# Editing a nanobody against a Mycolicibacterium anti-anti-sigma factor

The site considered here, on an anti-anti-sigma factor from Mycolicibacterium, posed a problem of mixed chemistry. Its largely helical surface placed nonpolar side chains beside arginines and aspartates, so a binder had to bury hydrocarbon without stranding charges away from water. All structures were computer models, and the effects on binding were predicted from them rather than measured.

Target sequence: MSTAWQSATVVRISAGGEVDAANSERLARYVFRYGANCRHLILDLSGVEFFAVDAFSTLRTIGHRCATAQVNWTLIPSRAVSRVLTLADPRGVLLSDALIAS

Starting nanobody sequence: QVQLVESGGGLVQAGGSLRLSCAASGSTSGIDDMGWYRQAPGKQRDFLAVISSDGRTLYADSVKGRFTISRDNAKNTAYLQMNSLKVEDTAVYYCAAGEYSSPNSPYWGQGTQVTVSS

Modelled complex:
Amino acid sequence: MSTAWQSATVVRISAGGEVDAANSERLARYVFRYGANCRHLILDLSGVEFFAVDAFSTLRTIGHRCATAQVNWTLIPSRAVSRVLTLADPRGVLLSDALIAS
Amino acid sequence: QVQLVESGGGLVQAGGSLRLSCAASGSTSGIDDMGWYRQAPGKQRDFLAVISSDGRTLYADSVKGRFTISRDNAKNTAYLQMNSLKVEDTAVYYCAAGEYSSPNSPYWGQGTQVTVSS
């Protein structure tokens, strides 16, 4: 996982490889630690090659925390992540107004 | 091609139980996930539950604790056990199947009606 501030208020956090229930808490904790004090979070999961359906709960947790903190956020999915979004959130409403980028 | 057929719907009294089945046929070897959804009249289709081929599950908050998804990989069939049914569970229930390698995923069934009376 990596962190790059795009400006004083915009942070990009990137992860790749495999994401499942065993490691998704670590992803969320990383986002909360290194994304603190941003106004806009870019969560870049374009490098994720496998995304388990039960890891979707972690995206909901991130979205909920962003909404509570009044932080806008963008999710950049890989194909693996997009497939799970289609299954678990077909209406696009569960991720607290996340902007889904391609 | 993948075809999905739901069964097990019907009329049931509030507090009762139903078990839905979704049988997949055709080119089923690529199916990774199977899920259940429902659509009540005048409402949008809602996600209920999904199960992966290795048994991982995700449930919508509205049904957690009352509904259980399971699957039999040898039969390419997913099940939804619905307990403690309420009138608000009345809807057409749809099965879907997801496939990592297919851009046309998910595949959808035609639906089965569930009606819960008080």

Residues were numbered sequentially along each chain, not by an antibody scheme. Initially, the nanobody's CDR1 and CDR3 met target Arg83, Thr86 and Leu87, CDR2 lay over Ala52 to Phe56, and the framework reached Arg60, Arg91 and the residues around Ala88. Each design was made from, and compared with, the best so far, called the template. Edited residues always belonged to the nanobody.

## Gly98Leu

Gly98, in CDR3, only grazed target Arg83 and Leu87. With leucine in its place, predicted affinity increased, and this design became the template. Leu98 packed against both residues, probably filling space beside Leu87 and the hydrocarbon stem of Arg83. The nanobody's Asp32 also gained a salt bridge to Arg83, although Tyr100 lost contact with target Phe50 and Phe51.

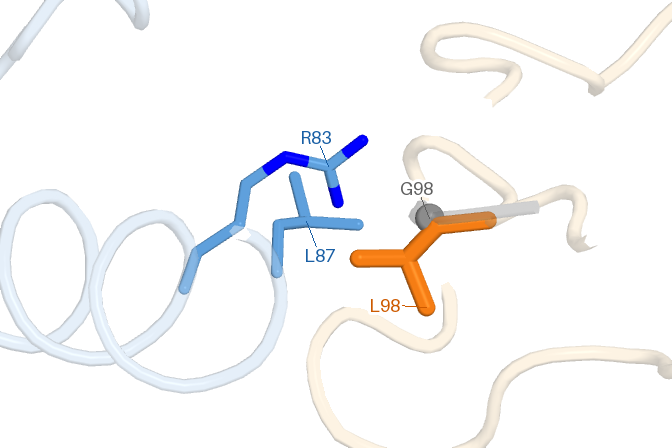
Gly98Leu beside target Arg83 and Leu87, with the old residue in gray, the new in orange and the target in blue. These views use one predicted model apiece and draw its polar contacts as dashes; the discussion ignores those that don't recur across predictions.

## Pro106Val

Pro106, in CDR3, lay at the edge of contact with target Thr86. Predicted affinity decreased sharply when it became valine. No reliable pose emerged, and so slight a contact could not explain the loss; the proline ring may have been holding the loop in shape.

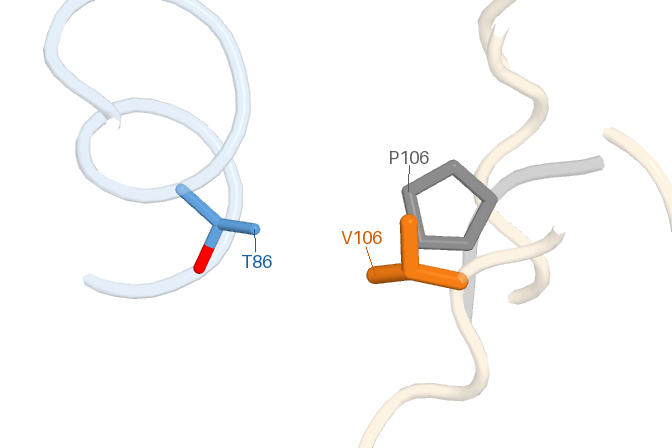
Pro106Val near target Thr86.

## Leu98Lys

Lysine replaced Leu98, which packed against target Arg83 and Leu87. This design was predicted to bind far more weakly and could not be placed with confidence. A positive charge was presumably ill suited to a space between a leucine and an arginine.

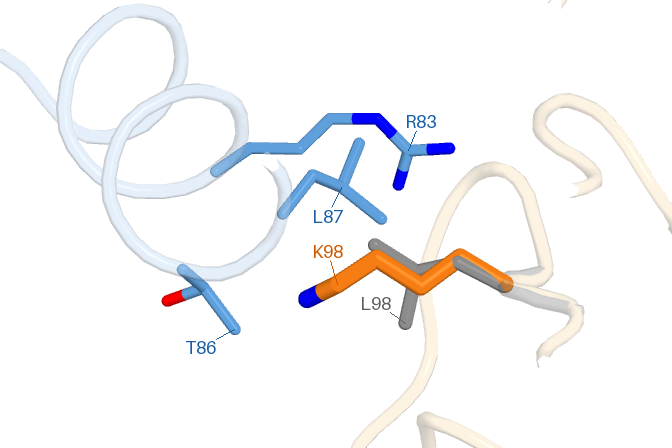
Leu98Lys laid onto the template's pose, with target Arg83, Thr86 and Leu87.

## Asp33Leu

Asp33, in CDR1, formed a salt bridge with target Arg83 and rested against Leu87. Exchanging it for leucine increased predicted affinity, and the edit was carried forward. Leu33 packed on target Val53, Arg83 and Leu87. Nonpolar contact here seemed worth more than the salt bridge, perhaps because a carboxylate was costly to bury beside Leu87.

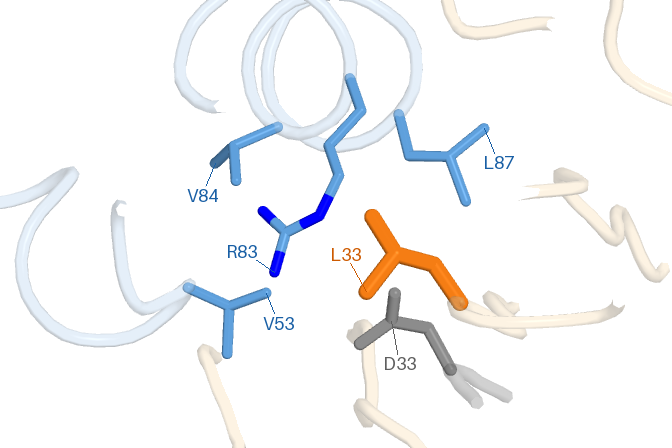
Asp33Leu among target Val53, Arg83, Val84 and Leu87.

## Leu33Trp

Leu33, now touching target Val53, Arg83 and Leu87, was changed to tryptophan. A large decrease in predicted affinity followed, with no dependable pose. The rigid indole was probably too bulky for a space that accommodated leucine.

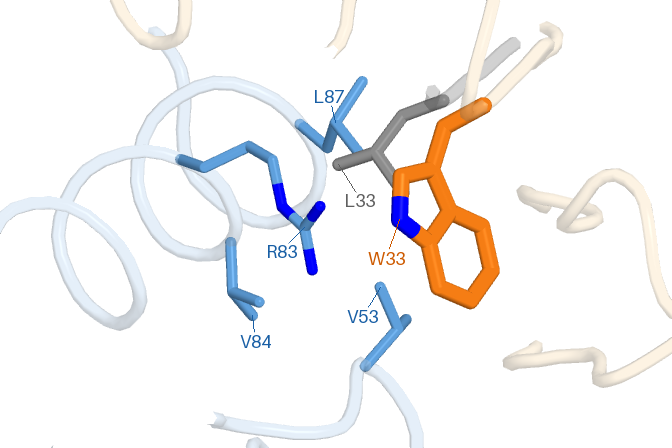
Leu33Trp with target Val53, Arg83, Val84 and Leu87.

## Ser52Arg/Tyr100Phe

Ser52, in CDR2, scarcely reached target Val53, while Tyr100, in CDR3, packed on Arg83. The double edit was predicted to bind much more weakly, and its pose was uncertain. Either the long cation near an arginine-rich surface or the missing tyrosine hydroxyl could have been responsible.

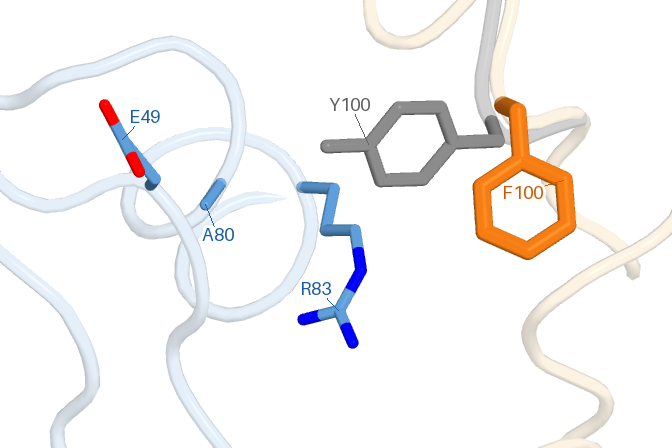
Tyr100Phe laid onto the template's pose, with target Glu49, Ala80 and Arg83.

## Gly35Leu/Pro103Glu

Gly35, in CDR1, brushed target Leu87. Pro103, in CDR3, packed on Arg83 and hydrogen-bonded to Thr86 through its backbone. Together, the edits decreased predicted affinity greatly, leaving no convincing pose. Leucine may have crowded the interface, or glutamate may have suited a packing position poorly, but the two effects could not be separated.

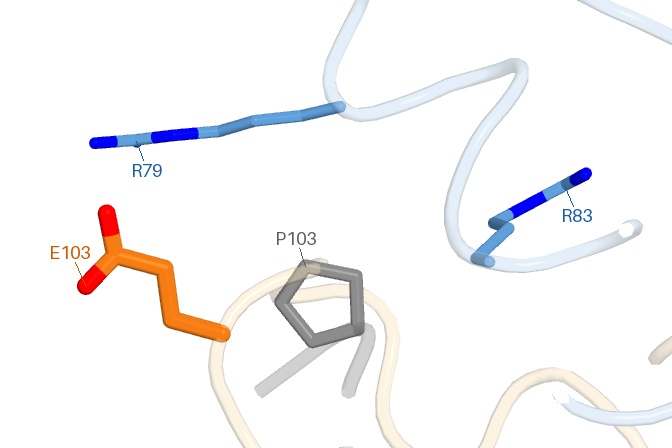
Pro103Glu laid onto the template's pose, near target Arg79 and Arg83.

## Ser52Asp/Pro103Val

These edits replaced Ser52, marginal to target Val53, and Pro103, which touched Arg83 and Thr86. The resulting design was predicted to bind more tightly and became the template. Asp52 remained marginal, whereas Val103 packed on target Arg79, Ser82 and Arg83 and kept the backbone bond to Thr86. The backbone of nanobody Glu99, Ser101 and Ser102 gained hydrogen bonds to Arg79 or Arg83. This suggested that CDR3 had settled more closely against the helix, although neither edit was tested alone.

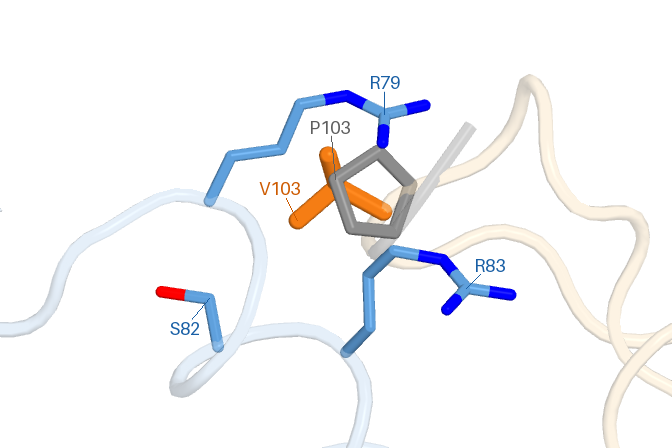
Pro103Val against target Arg79, Ser82 and Arg83.

## Arg56His/Val103Gln

Arg56, in CDR2, packed on target Phe50 and Asp54, and Val103 lay against Arg79, Ser82, Arg83 and Thr86. Predicted affinity decreased with this pair. His56 kept the arginine's partners and added target Ala52, but Gln103 made no lasting contact. Loss of the valine's packing was thus the likelier cause, though histidine could have contributed.

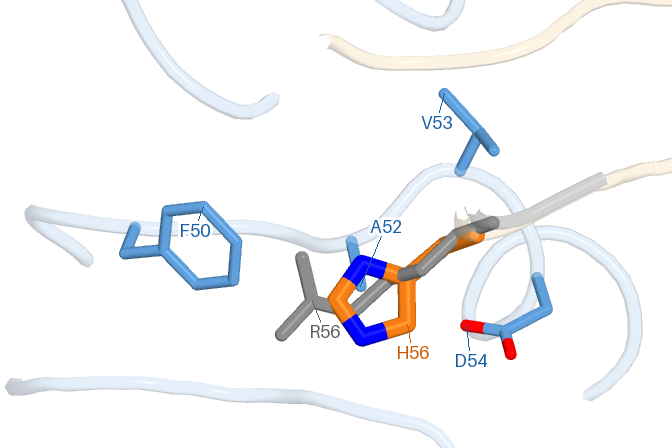
Arg56His beside target Phe50, Ala52, Val53 and Asp54.

## Thr57Glu

Thr57, in CDR2, made only glancing contact with target Val53 and Asp54. Glutamate left predicted affinity essentially unchanged, and the template was retained. Glu57 was equally peripheral, so its charge probably remained in water.

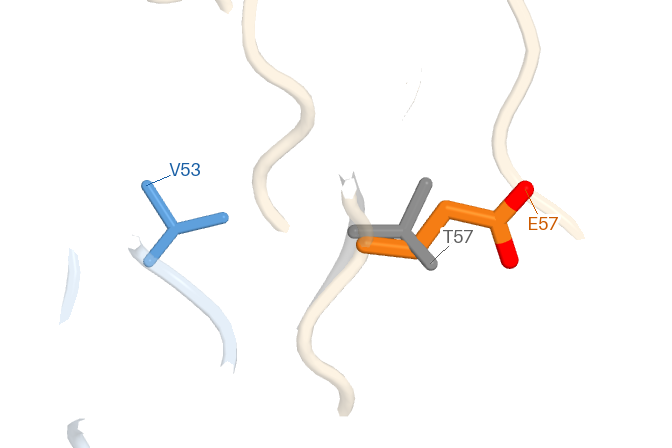
Thr57Glu near target Val53.

## Ser101Gly

Ser101, in CDR3, used its backbone to hydrogen-bond to target Arg79. The glycine design was predicted to bind about as tightly as the template and was not adopted. Gly101 kept that bond, which needed no side chain. Neighbouring CDR3 residues lost backbone bonds to Arg79 and Arg83, suggesting that these were not decisive by themselves.

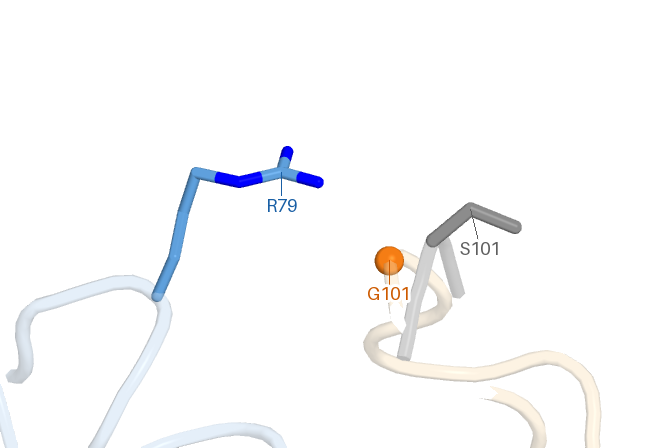
Ser101Gly beside target Arg79.

## Leu33Ala/Leu98Val

In this template both leucines packed on target Leu87, and Leu98 also on Arg83. Shortening them together caused a steep decrease in predicted affinity. Ala33 hardly reached either residue, and Val98 retained only Leu87. The smaller side chains probably left this patch underfilled, although each edit's share was unknown.

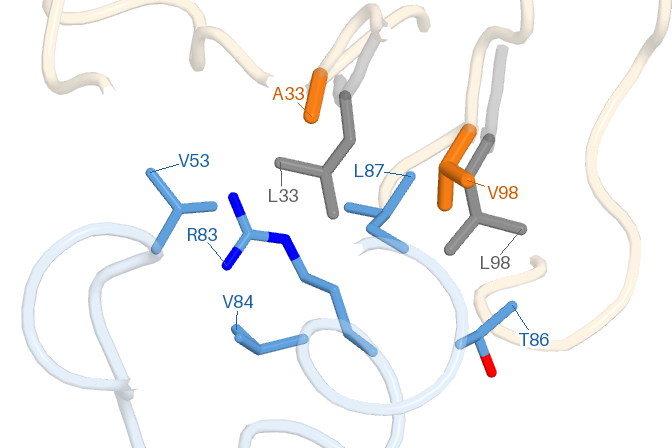
Leu33Ala/Leu98Val with target Val53, Arg83, Val84, Thr86 and Leu87.

## Asp32Asn

Asp32, in CDR1, formed a salt bridge with target Arg83. Its replacement by asparagine made little difference to predicted affinity, so the template stood. Asn32 hydrogen-bonded to the same arginine, implying that a neutral polar partner sufficed.

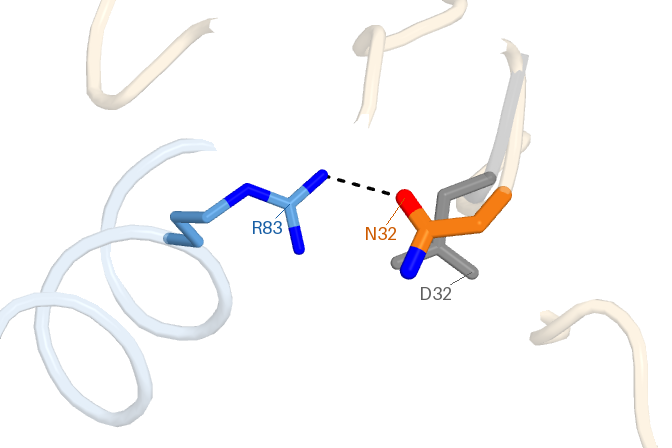
Asp32Asn beside target Arg83.

## Leu58Gln/Ser102Gln

Leu58, in CDR2, packed on target Phe56, and the backbone of Ser102, in CDR3, bonded to Arg83. With glutamine at both positions, the nanobody was predicted to bind more weakly. Gln58 still touched Phe56, but Gln102 had no stable contact and nanobody Val103 lost target Ser82. A poorer match to the aromatic ring, a disturbed CDR3, or both could have accounted for this.

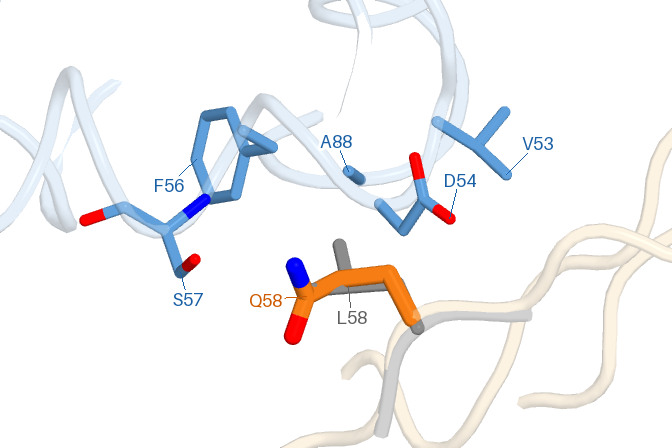
Leu58Gln with target Val53, Asp54, Phe56, Ser57 and Ala88.

## Pro106Asp

Pro106, which by now packed on target Thr86 and Leu87, was changed to aspartate. Predicted affinity decreased. Asp106 made no persistent contact, and nanobody Tyr37 and Leu98 both lost their packing on Leu87. Since valine had also weakened predicted binding, the proline's shape probably mattered beyond its nonpolar character.

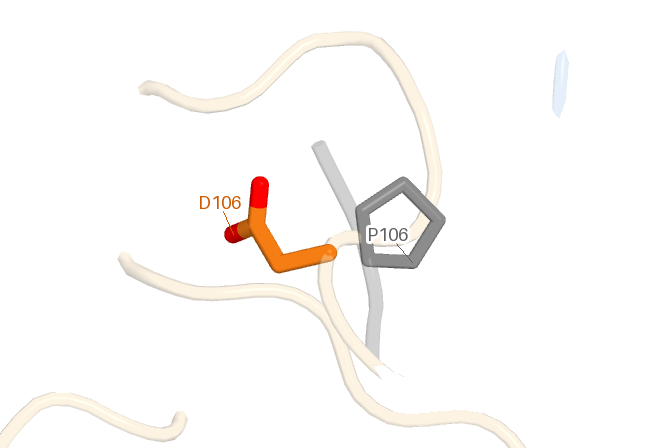
Pro106Asp, with the template laid onto the new pose and no target residue close enough to be drawn.

## Asp32Gly/Leu58Pro

Asp32 was paired with target Arg83, and Leu58 lay against Phe56. This combination was predicted to bind far more weakly and yielded no trustworthy pose. Glycine removed the arginine's polar partner, while proline may have distorted the strand leaving CDR2; either could have dominated.

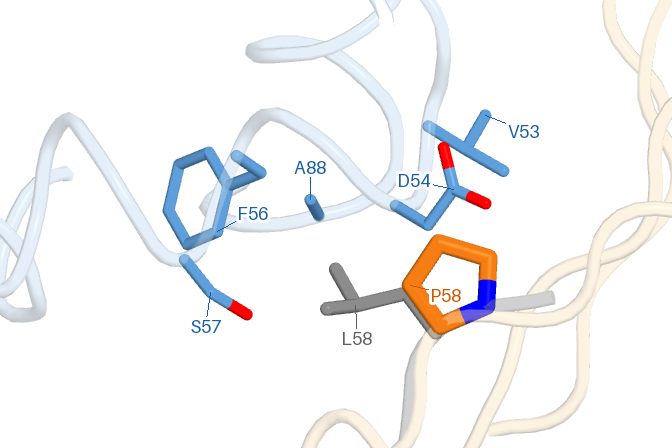
Leu58Pro laid onto the template's pose, with target Val53, Asp54, Phe56, Ser57 and Ala88.

## Leu98Lys in the Leu33/Asp52/Val103 template

Leu98 still packed on target Arg83 and Leu87 when lysine was introduced into this later template. Predicted affinity again decreased greatly. This time a pose was obtained, in which Lys98 touched Thr86 and Leu87 but not Arg83, and nanobody Phe47 lost Leu87. That shift was consistent with repulsion between the two cations.

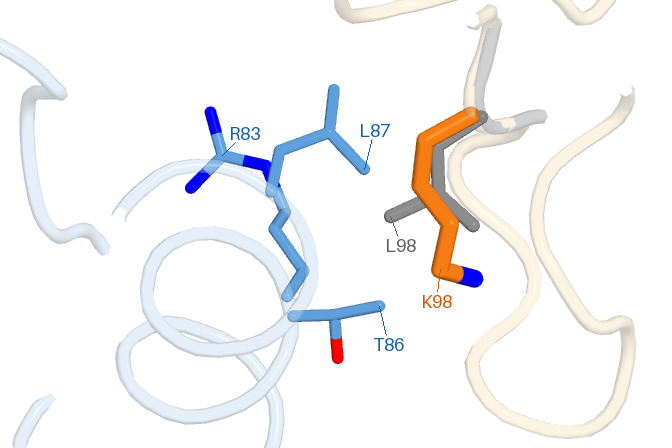
Leu98Lys with target Arg83, Thr86 and Leu87.

## Tyr100Leu

Tyr100 contacted the target through a backbone hydrogen bond to Arg79. With leucine there, the design was predicted to bind much more weakly. Leu100 packed on target Arg83 instead, while nanobody Asp32 lost its salt bridge and framework Arg45 and Phe47 lost contacts with target Arg91 and Leu87, respectively. These changes did not clearly explain so large an effect; tyrosine may have supported the loop's conformation.

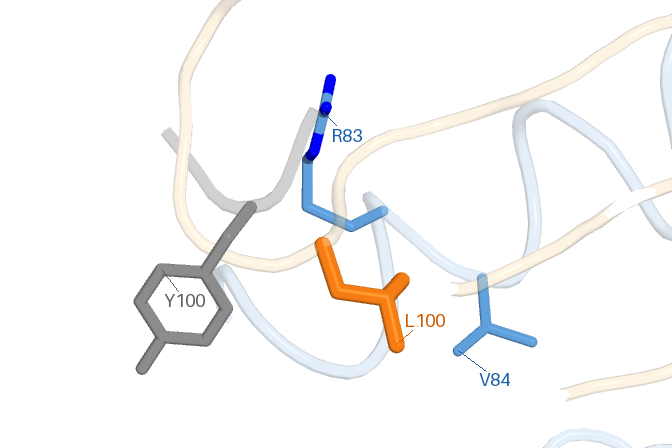
Tyr100Leu near target Arg83 and Val84.

## What the predictions favored at this site

The best design carried Asp33Leu/Ser52Asp/Gly98Leu/Pro103Val. Its interface was modelled with confidence, and it was predicted to bind far more tightly than the starting nanobody.

Final sequence: QVQLVESGGGLVQAGGSLRLSCAASGSTSGIDLMGWYRQAPGKQRDFLAVIDSDGRTLYADSVKGRFTISRDNAKNTAYLQMNSLKVEDTAVYYCAALEYSSVNSPYWGQGTQVTVSS

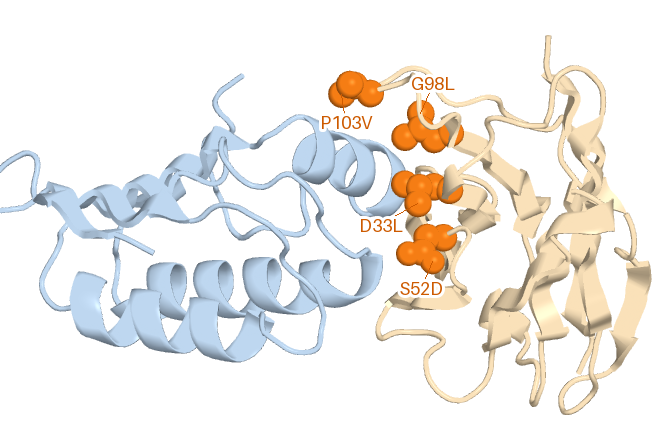
The final complex, with the target in pale blue, the nanobody in pale orange and the side chains that differ from the start as orange spheres.

Above all, the predictions favored medium-sized aliphatic side chains around target Leu87 and the stem of Arg83, supplied by leucines at nanobody positions 33 and 98. Valine at 103, gained together with Asp52, extended the packing to target Arg79 and Ser82. Arg83 accepted either aspartate or asparagine at nanobody position 32, and positions 57 and 101 each tolerated a substitution.

Tyr100 and Pro106 were best retained. Leu58 against target Phe56 was also the safer choice, although it was only altered in pairs. The framework's packing around target Leu87 to Pro90 and its salt bridges, from Asp46 to target Arg91 and Asp61 to target Arg60, were present in both the starting and final designs but were never edited.

The predictions argued against a positive charge at 98, aspartate or an indole at 33, and shrinking both leucines together. Less certainly, they also disfavored long polar side chains at 103.